Side-chain replacements in a nanobody against a Bacillus helix-turn-helix protein

The target was a helix-turn-helix domain-containing protein from Bacillus: MSYQEHVKTIQETLIYIEQYLKDDLPLQTLAKHAGYSRFHFHRMFKKVMKKSVVDYIRARRMTQAAKDLIHTDQRAIDIALQYRFGSQESFPRAFKKIYDMSPVRYRRLLKNVIDK

The starting binder was a nanobody (VHH): EVQLVESGGGLVQPGGSLRLSCAASGFPFRYYYMYWVRQAPGKGLEWVATISPFRGRTYYVDSVKGRFTISRDNAKKSLYLQMNSLRAEDTAVYYCARSLFLPRFLGLGNYDFDYRGQGTLVTVSS

The two are predicted to dock like this:
């Protein structure tokens, strides 16, 4: 299989990941979907995406959580659970590393900005 | 209306420096993540650098770390890219972009910015 065919397979896997972001996405499931062994999938995904699939999924979930904070009134803890983050200290800490503030403060500041 | 206007591109020799500017208007600049992306001739878009709206945290693609510095001035609604130690592979059209969210740029991944300017050409050649 050529490198370009591997790239297409990884791109199809990204589509699958987007469709099922709120579901469990273990490496075995993703590798099976791509038609690779777990080891080959991990290596190929990292080669193509410059990031492990675990890190990629976590980043995608964080982005969708931020969108839900602005566009809905759901509690931050419920949003975190929907995207499969740990419910207590892990989501707010990870969120702050990316957005430089707590999820609650982010909602307050940005929801008023975009609604106007 | 939203506007992003890039400037400061040009022809420069390898090892040289350029400073790109992006003038923003028509939106609350201080709340947006700002980005530089680039497109080399015949290539796709490549993310270069990002700056956070709140604490000025910066992110760089590995190929430009230590050479490029992104900065912003919220009072002037301006974004900058200081490019030092330029190489031939830095030749590209450079675009200023905005987003409310921190996107991930992994070469083949989707970009989460919702507006970009017209671009400014940087050519690095002997």
């Amino acid at each position: 299989m050529s490198y370009q065919e591997h790239v297409k397979t990884i791109q199809e896997t990204l589509i699958y990941i987007e469709q099922y972001l709120k579901d469990d996405l273990p490496l075995q499931t993703l590798a099976k979907h791509a038609g690779y062994s777990r080891f080959h999938f991990h290596r190929m995904f990292k080669k193509v995406m410059k990031k492990s699939v675990v890190d990629y999924i976590r980043a995608r979930r964080m982005t969708q959580a931020a969108k839900d904070l602005i566009h809905t009134d759901q509690r931050a803890i419920d949003i975190a659970l929907q995207y499969r983050f740990g419910s207590q200290e892990s989501f707010p800490r990870a969120f702050k590393k990316i957005y430089d503030m707590s999820p609650v403060r982010y909602r307050r500041l940005l929801k008023n900005v975009i609604d106007k | 209306e939203v506007q992003l206007v890039e400037s400061g591109g040009g022809l420069v020799q390898p090892g040289g420096s350029l400073r790109l500017s992006c003038a923003a208007s028509g939106f609350p600049f201080r709340y947006y993540y700002m980005y530089w992306v680039r497109q080399a001739p015949g290539k796709g878009l490549e993310w270069v650098a990002t700056i956070s709206p709140f604490r000025g945290r910066t992110y760089y693609v590995d190929s430009v770390k230590g050479r490029f510095t992104i900065s912003r001035d919220n009072a002037k609604k301006s974004l900058y890219l200081q490019m030092n130690s330029l190489r031939a592979e830095d030749t590209a059209v450079y675009y200023c972009a905005r987003s409310l969210f921190l996107p991930r740029f992994l070469g083949l991944g989707n970009y989460d910015f919702d507006y970009r300017g017209q671009g400014t050409l940087v050519t690095v050649s002997s």

The site was largely helical. Nanobody CDR1 lay against target V113, while CDR2 met the loop carrying target D100 and M101. CDR3 covered a mostly hydrophobic surface that included target A66, I70, I98 and Y106, alongside the basic target residues R60 and K67.

Residues are numbered sequentially along each chain, not by an antibody scheme, and belong to the nanobody unless assigned to the target. All structures were predicted, and all binding outcomes were computed from them rather than measured.

The Y33L replacement in CDR1 was predicted to strengthen binding over the starting design. Tyrosine had rested on target Y99 and hydrogen-bonded to the backbone of target I98, whereas leucine simply packed against that isoleucine. The nanobody shifted, losing some contacts but bringing P53 onto target Y99 and giving F54 a backbone hydrogen bond with target D100, which may explain the gain. Y33L was carried forward.

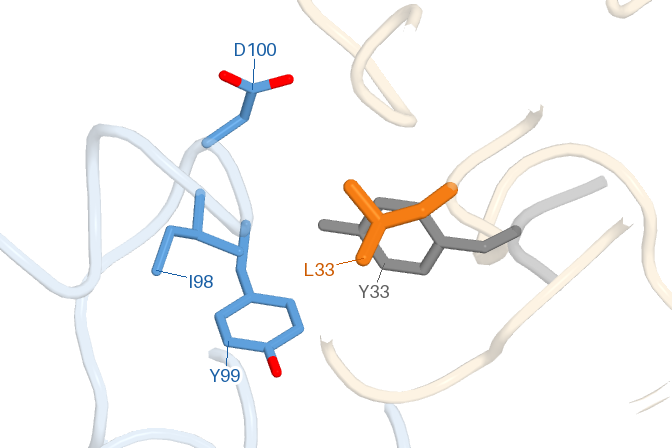
Y33L beside target I98, Y99 and D100, with the old side chain in gray, the new one in orange and target residues in blue. Throughout, dashed lines are the polar contacts of just the one model drawn; only those that persist from model to model count as bonds in the text.

In CDR3, L102F gave a far poorer predicted binder and was dropped. Leucine had contacted target A59 and I98 and made backbone hydrogen bonds with target T63 and Y99. The variant could not be placed reliably, so crowding by the larger ring remained only a possibility.

A variant combining L33I with R104W in CDR3 ranked far lower than the best design so far. Isoleucine lost the packing on target I98 and only grazed target Y99. Tryptophan found no steady partner, giving up arginine's salt bridge with target E18 and its packing on target Y56 and R60. The pose also moved, and neither replacement could be blamed alone. Both were discarded.

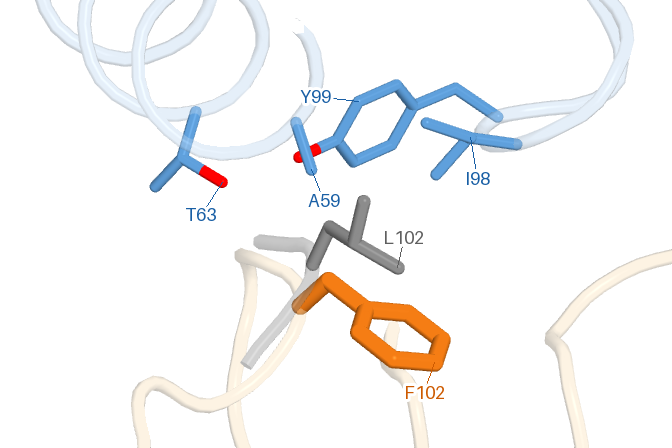
L102F shown with target A59, T63, I98 and Y99.



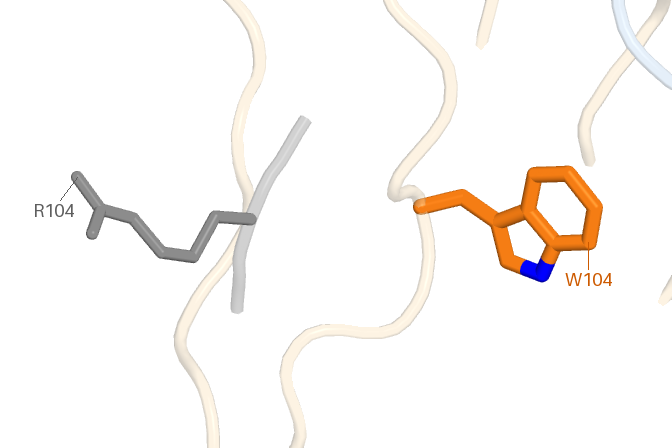
R104W with the old binder laid onto the new pose and no target residue near enough to draw.

L100I, in CDR3, was predicted to weaken binding greatly and was not kept. Leucine had packed against target I114, but the isoleucine variant had no dependable pose to inspect. Since the two residues are isomers, side-chain shape presumably mattered more than size.

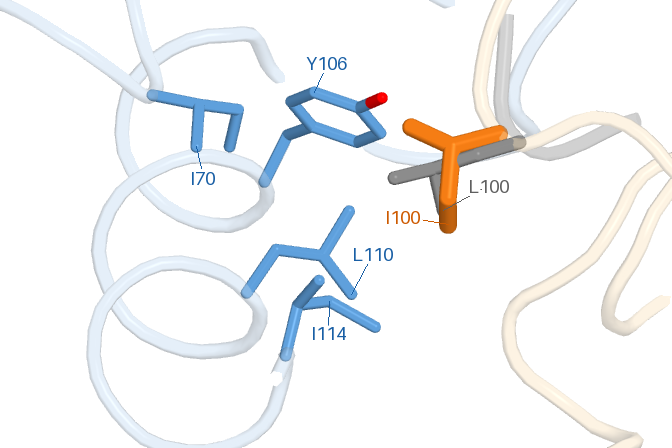
L100I among target I70, Y106, L110 and I114.

With P103D in CDR3, the nanobody was predicted to bind better. Proline had made no lasting contact, whereas aspartate formed a salt bridge with target R60, a plausible source of the gain. As the pose adjusted, R57 hydrogen-bonded to the backbone of target K97 and L100 gained a backbone hydrogen bond with target Y106, although L33 left target I98. P103D joined Y33L in the best design so far.

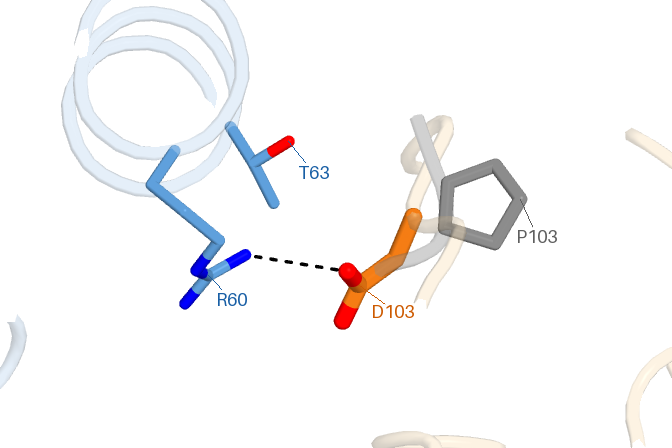
P103D beside target R60 and T63.

Pairing L33F with R55K in CDR2 produced a better predicted binder. Leucine had by now scarcely reached target Y99, and phenylalanine packed against it. Lysine preserved arginine's packing and backbone hydrogen bond with target D100. The contacts pointed toward the aromatic ring, but this variant did not separate the two effects. Both replacements were carried forward with P103D.

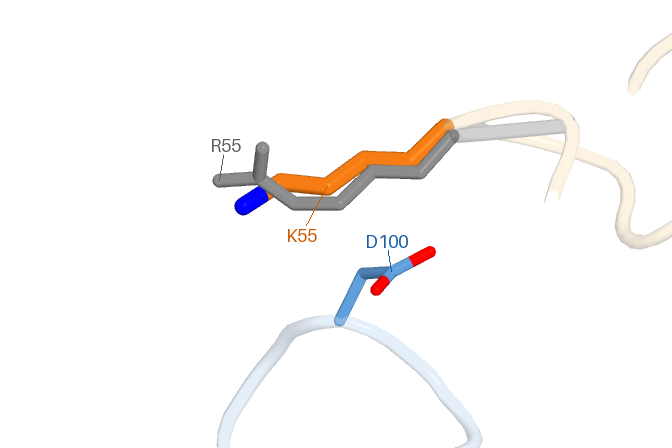
R55K next to target D100.

The CDR2 variant S52R ranked far lower and was set aside. Serine had only brushed target D100. Arginine formed a salt bridge with it and hydrogen-bonded to the backbone of target K97 and I98. However, R57 lost its own bonds to target K97 and D100, and D103 lost its bridge to target R60. The new contacts apparently cost more than they supplied.

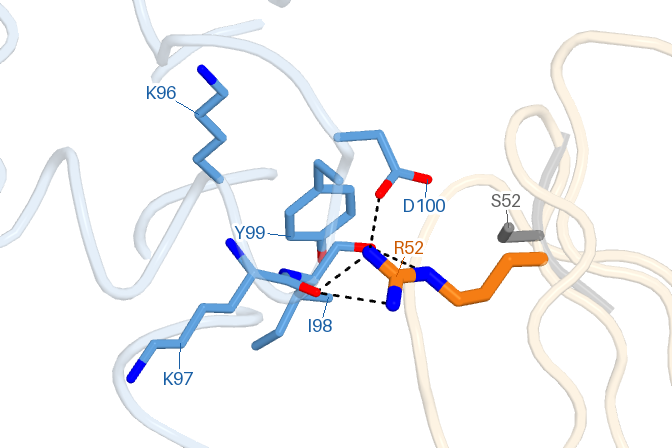
S52R along target K96, K97, I98, Y99 and D100.

Together, Y31F in CDR1 and L108G in CDR3 left predicted binding about the same and were not adopted. Phenylalanine kept tyrosine's contacts with target L109 and V113, suggesting that the hydroxyl was dispensable. Glycine gave up leucine's packing on target Q11, L14 and M49, so that patch seemed to contribute little.

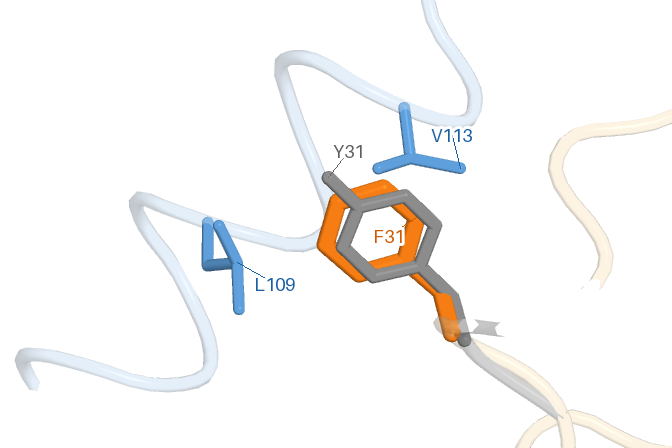
Y31F beside target L109 and V113.

L102E ranked about level with the best design so far, and leucine stayed. Despite its charge, glutamate retained the packing on target I98 and the backbone hydrogen bonds with target T63 and Y99. Backbone placement may have mattered more here than a hydrophobic side chain.

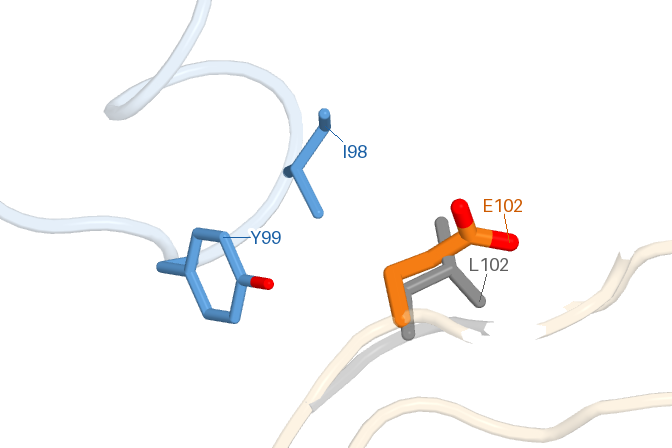
L102E with target I98 and Y99.

In CDR1, Y32F made little difference to predicted binding and was not retained. A marginal contact with target I114 gave way to packing on target V113, with no evident benefit.

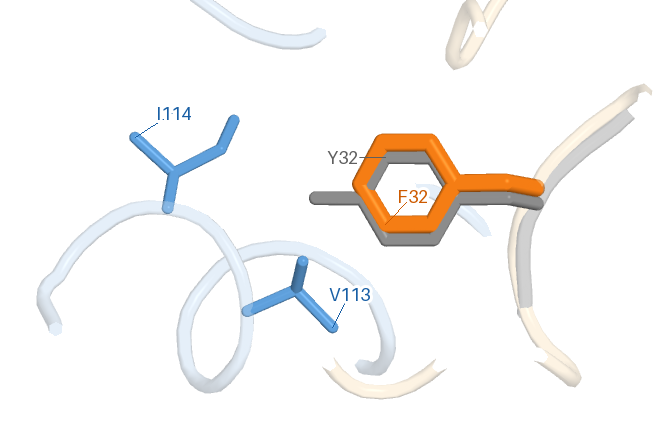
Y32F near target V113 and I114.

The variant carrying S52E and, in CDR3, F105Q was predicted to bind worse. Glutamate put a negative charge near target D100, where serine had been neutral, and K55 lost its backbone hydrogen bond to that residue. Glutamine only skimmed target Y56 and R60, whereas phenylalanine had packed on the tyrosine. Repulsion, lost packing or both could have been responsible, and the pair was rejected.

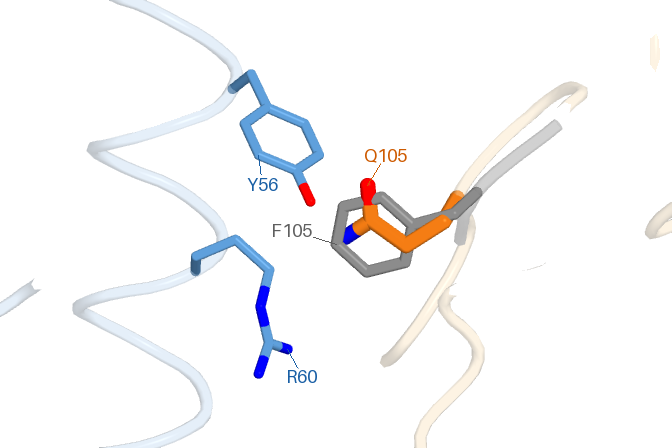
F105Q beside target Y56 and R60.

Combining F33L with L102N was predicted to weaken binding sharply, so neither was kept. Leucine at position 33 lost the ring's contact with target Y99. Asparagine preserved the backbone hydrogen bonds at position 102 and touched target I98 and Y99. The missing ring was the more visible change, but a cost from placing a polar amide there could not be excluded.

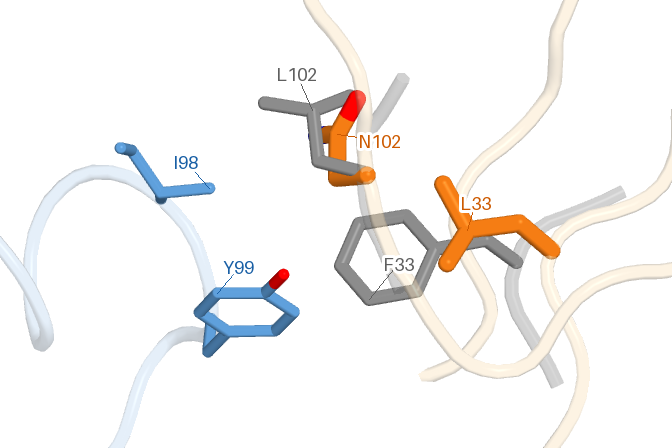
L102N and F33L around target I98 and Y99.

L108W gave a comparable predicted binder and was not taken further. Tryptophan kept leucine's contacts with target Q11, L14 and M49 and added target V48. Like the earlier glycine, it suggested that packing on this patch had little influence.

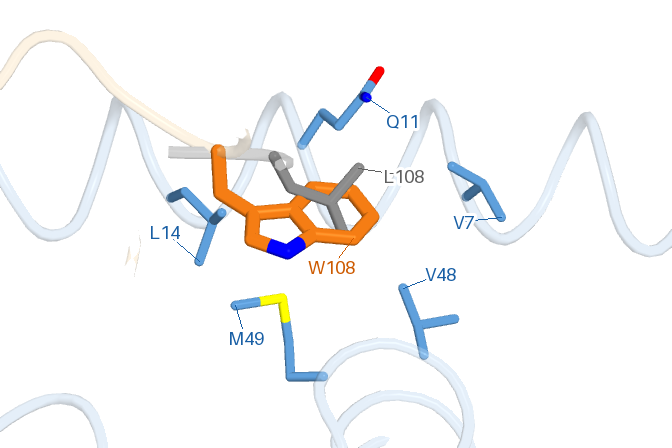
L108W among target V7, Q11, L14, V48 and M49.

Predicted binding was essentially unchanged by F101Y in CDR3, and phenylalanine remained. Both rings lay against target A66, K67 and I70. Tyrosine also reached target T63 and hydrogen-bonded to target H71, perhaps only repaying the cost of removing water from its hydroxyl.

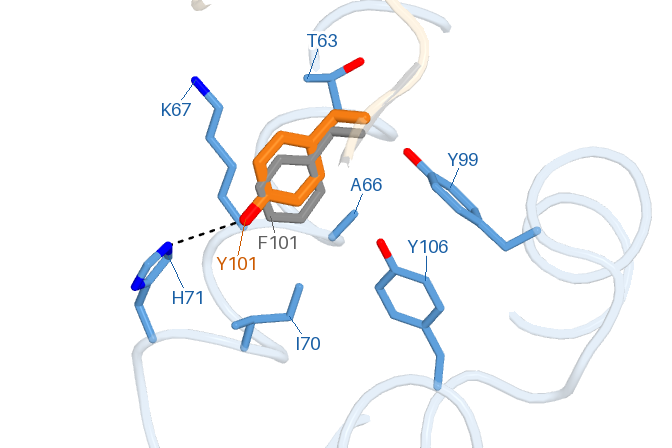
F101Y with nearby target residues, including T63, A66, K67, I70 and H71.

A variant with Y31I and the CDR3 replacement L106M ranked about the same and was not adopted. Isoleucine held on to target V113 but lost tyrosine's contact with target L109. Neither side chain at position 106 engaged the target consistently.

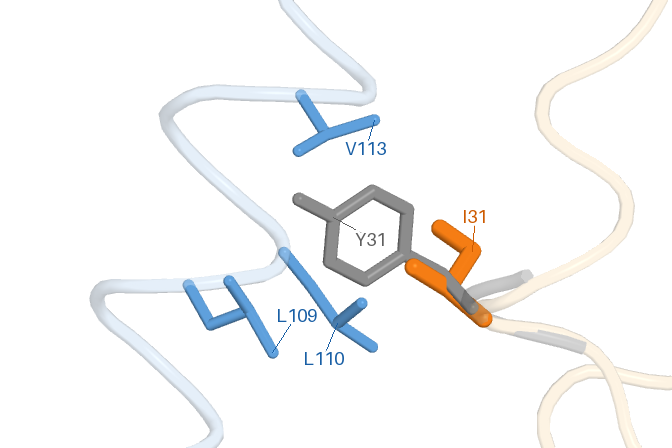
Y31I near target L109, L110 and V113.

F33I yielded a poorer predicted binder and was discarded. Isoleucine hardly reached target Y99, where phenylalanine had packed, and L100 lost contact with target L110 as Y31 gained it. This single replacement supported a preference for phenylalanine at position 33 in this background.

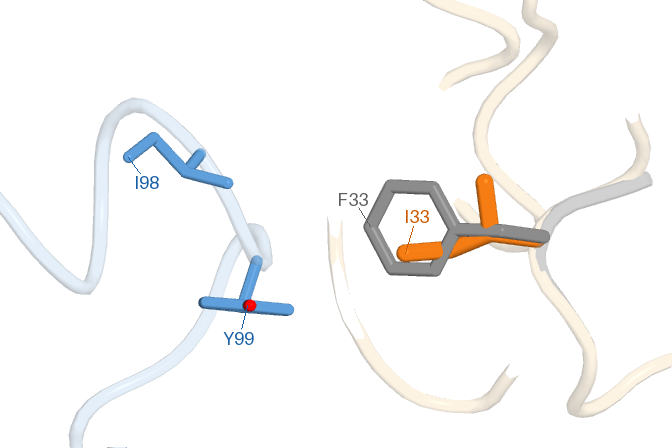
F33I beside target I98 and Y99.

The best design overall differed from the start by Y33F, R55K and P103D. It had a confidently modelled interface and was predicted to bind far better than the starting nanobody. Its sequence was: EVQLVESGGGLVQPGGSLRLSCAASGFPFRYYFMYWVRQAPGKGLEWVATISPFKGRTYYVDSVKGRFTISRDNAKKSLYLQMNSLRAEDTAVYYCARSLFLDRFLGLGNYDFDYRGQGTLVTVSS

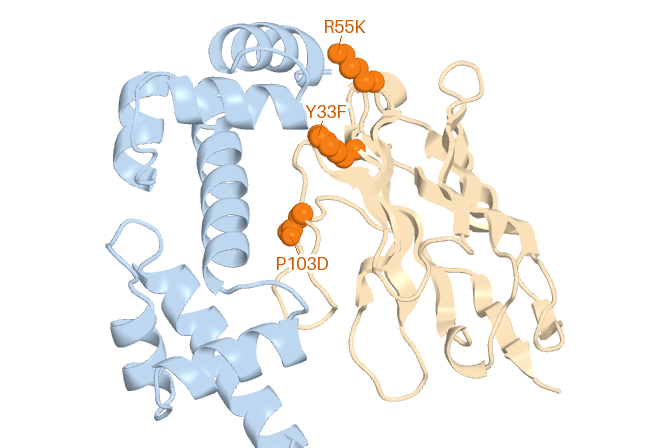
The whole final complex, with the target in pale blue, the binder in pale orange and side chains that differ from the start as orange spheres.

Against this target, the predictions favored phenylalanine at position 33 to meet target Y99, aspartate at 103 to pair with target R60, and an undisturbed R57 beside target K97 and D100. In CDR3 they favored leucine at 100 and a residue at 102 that preserved the backbone hydrogen bonds, with leucine and glutamate both serving. Either phenylalanine or tyrosine suited position 101, while positions 31, 32, 106 and 108 accepted the replacements tried without benefit. The predictions argued against isoleucine at 33 or 100, phenylalanine at 102, and long charged side chains in place of the small S52. Additional contacts alone did not ensure better predicted binding, especially when they displaced existing salt bridges and hydrogen bonds.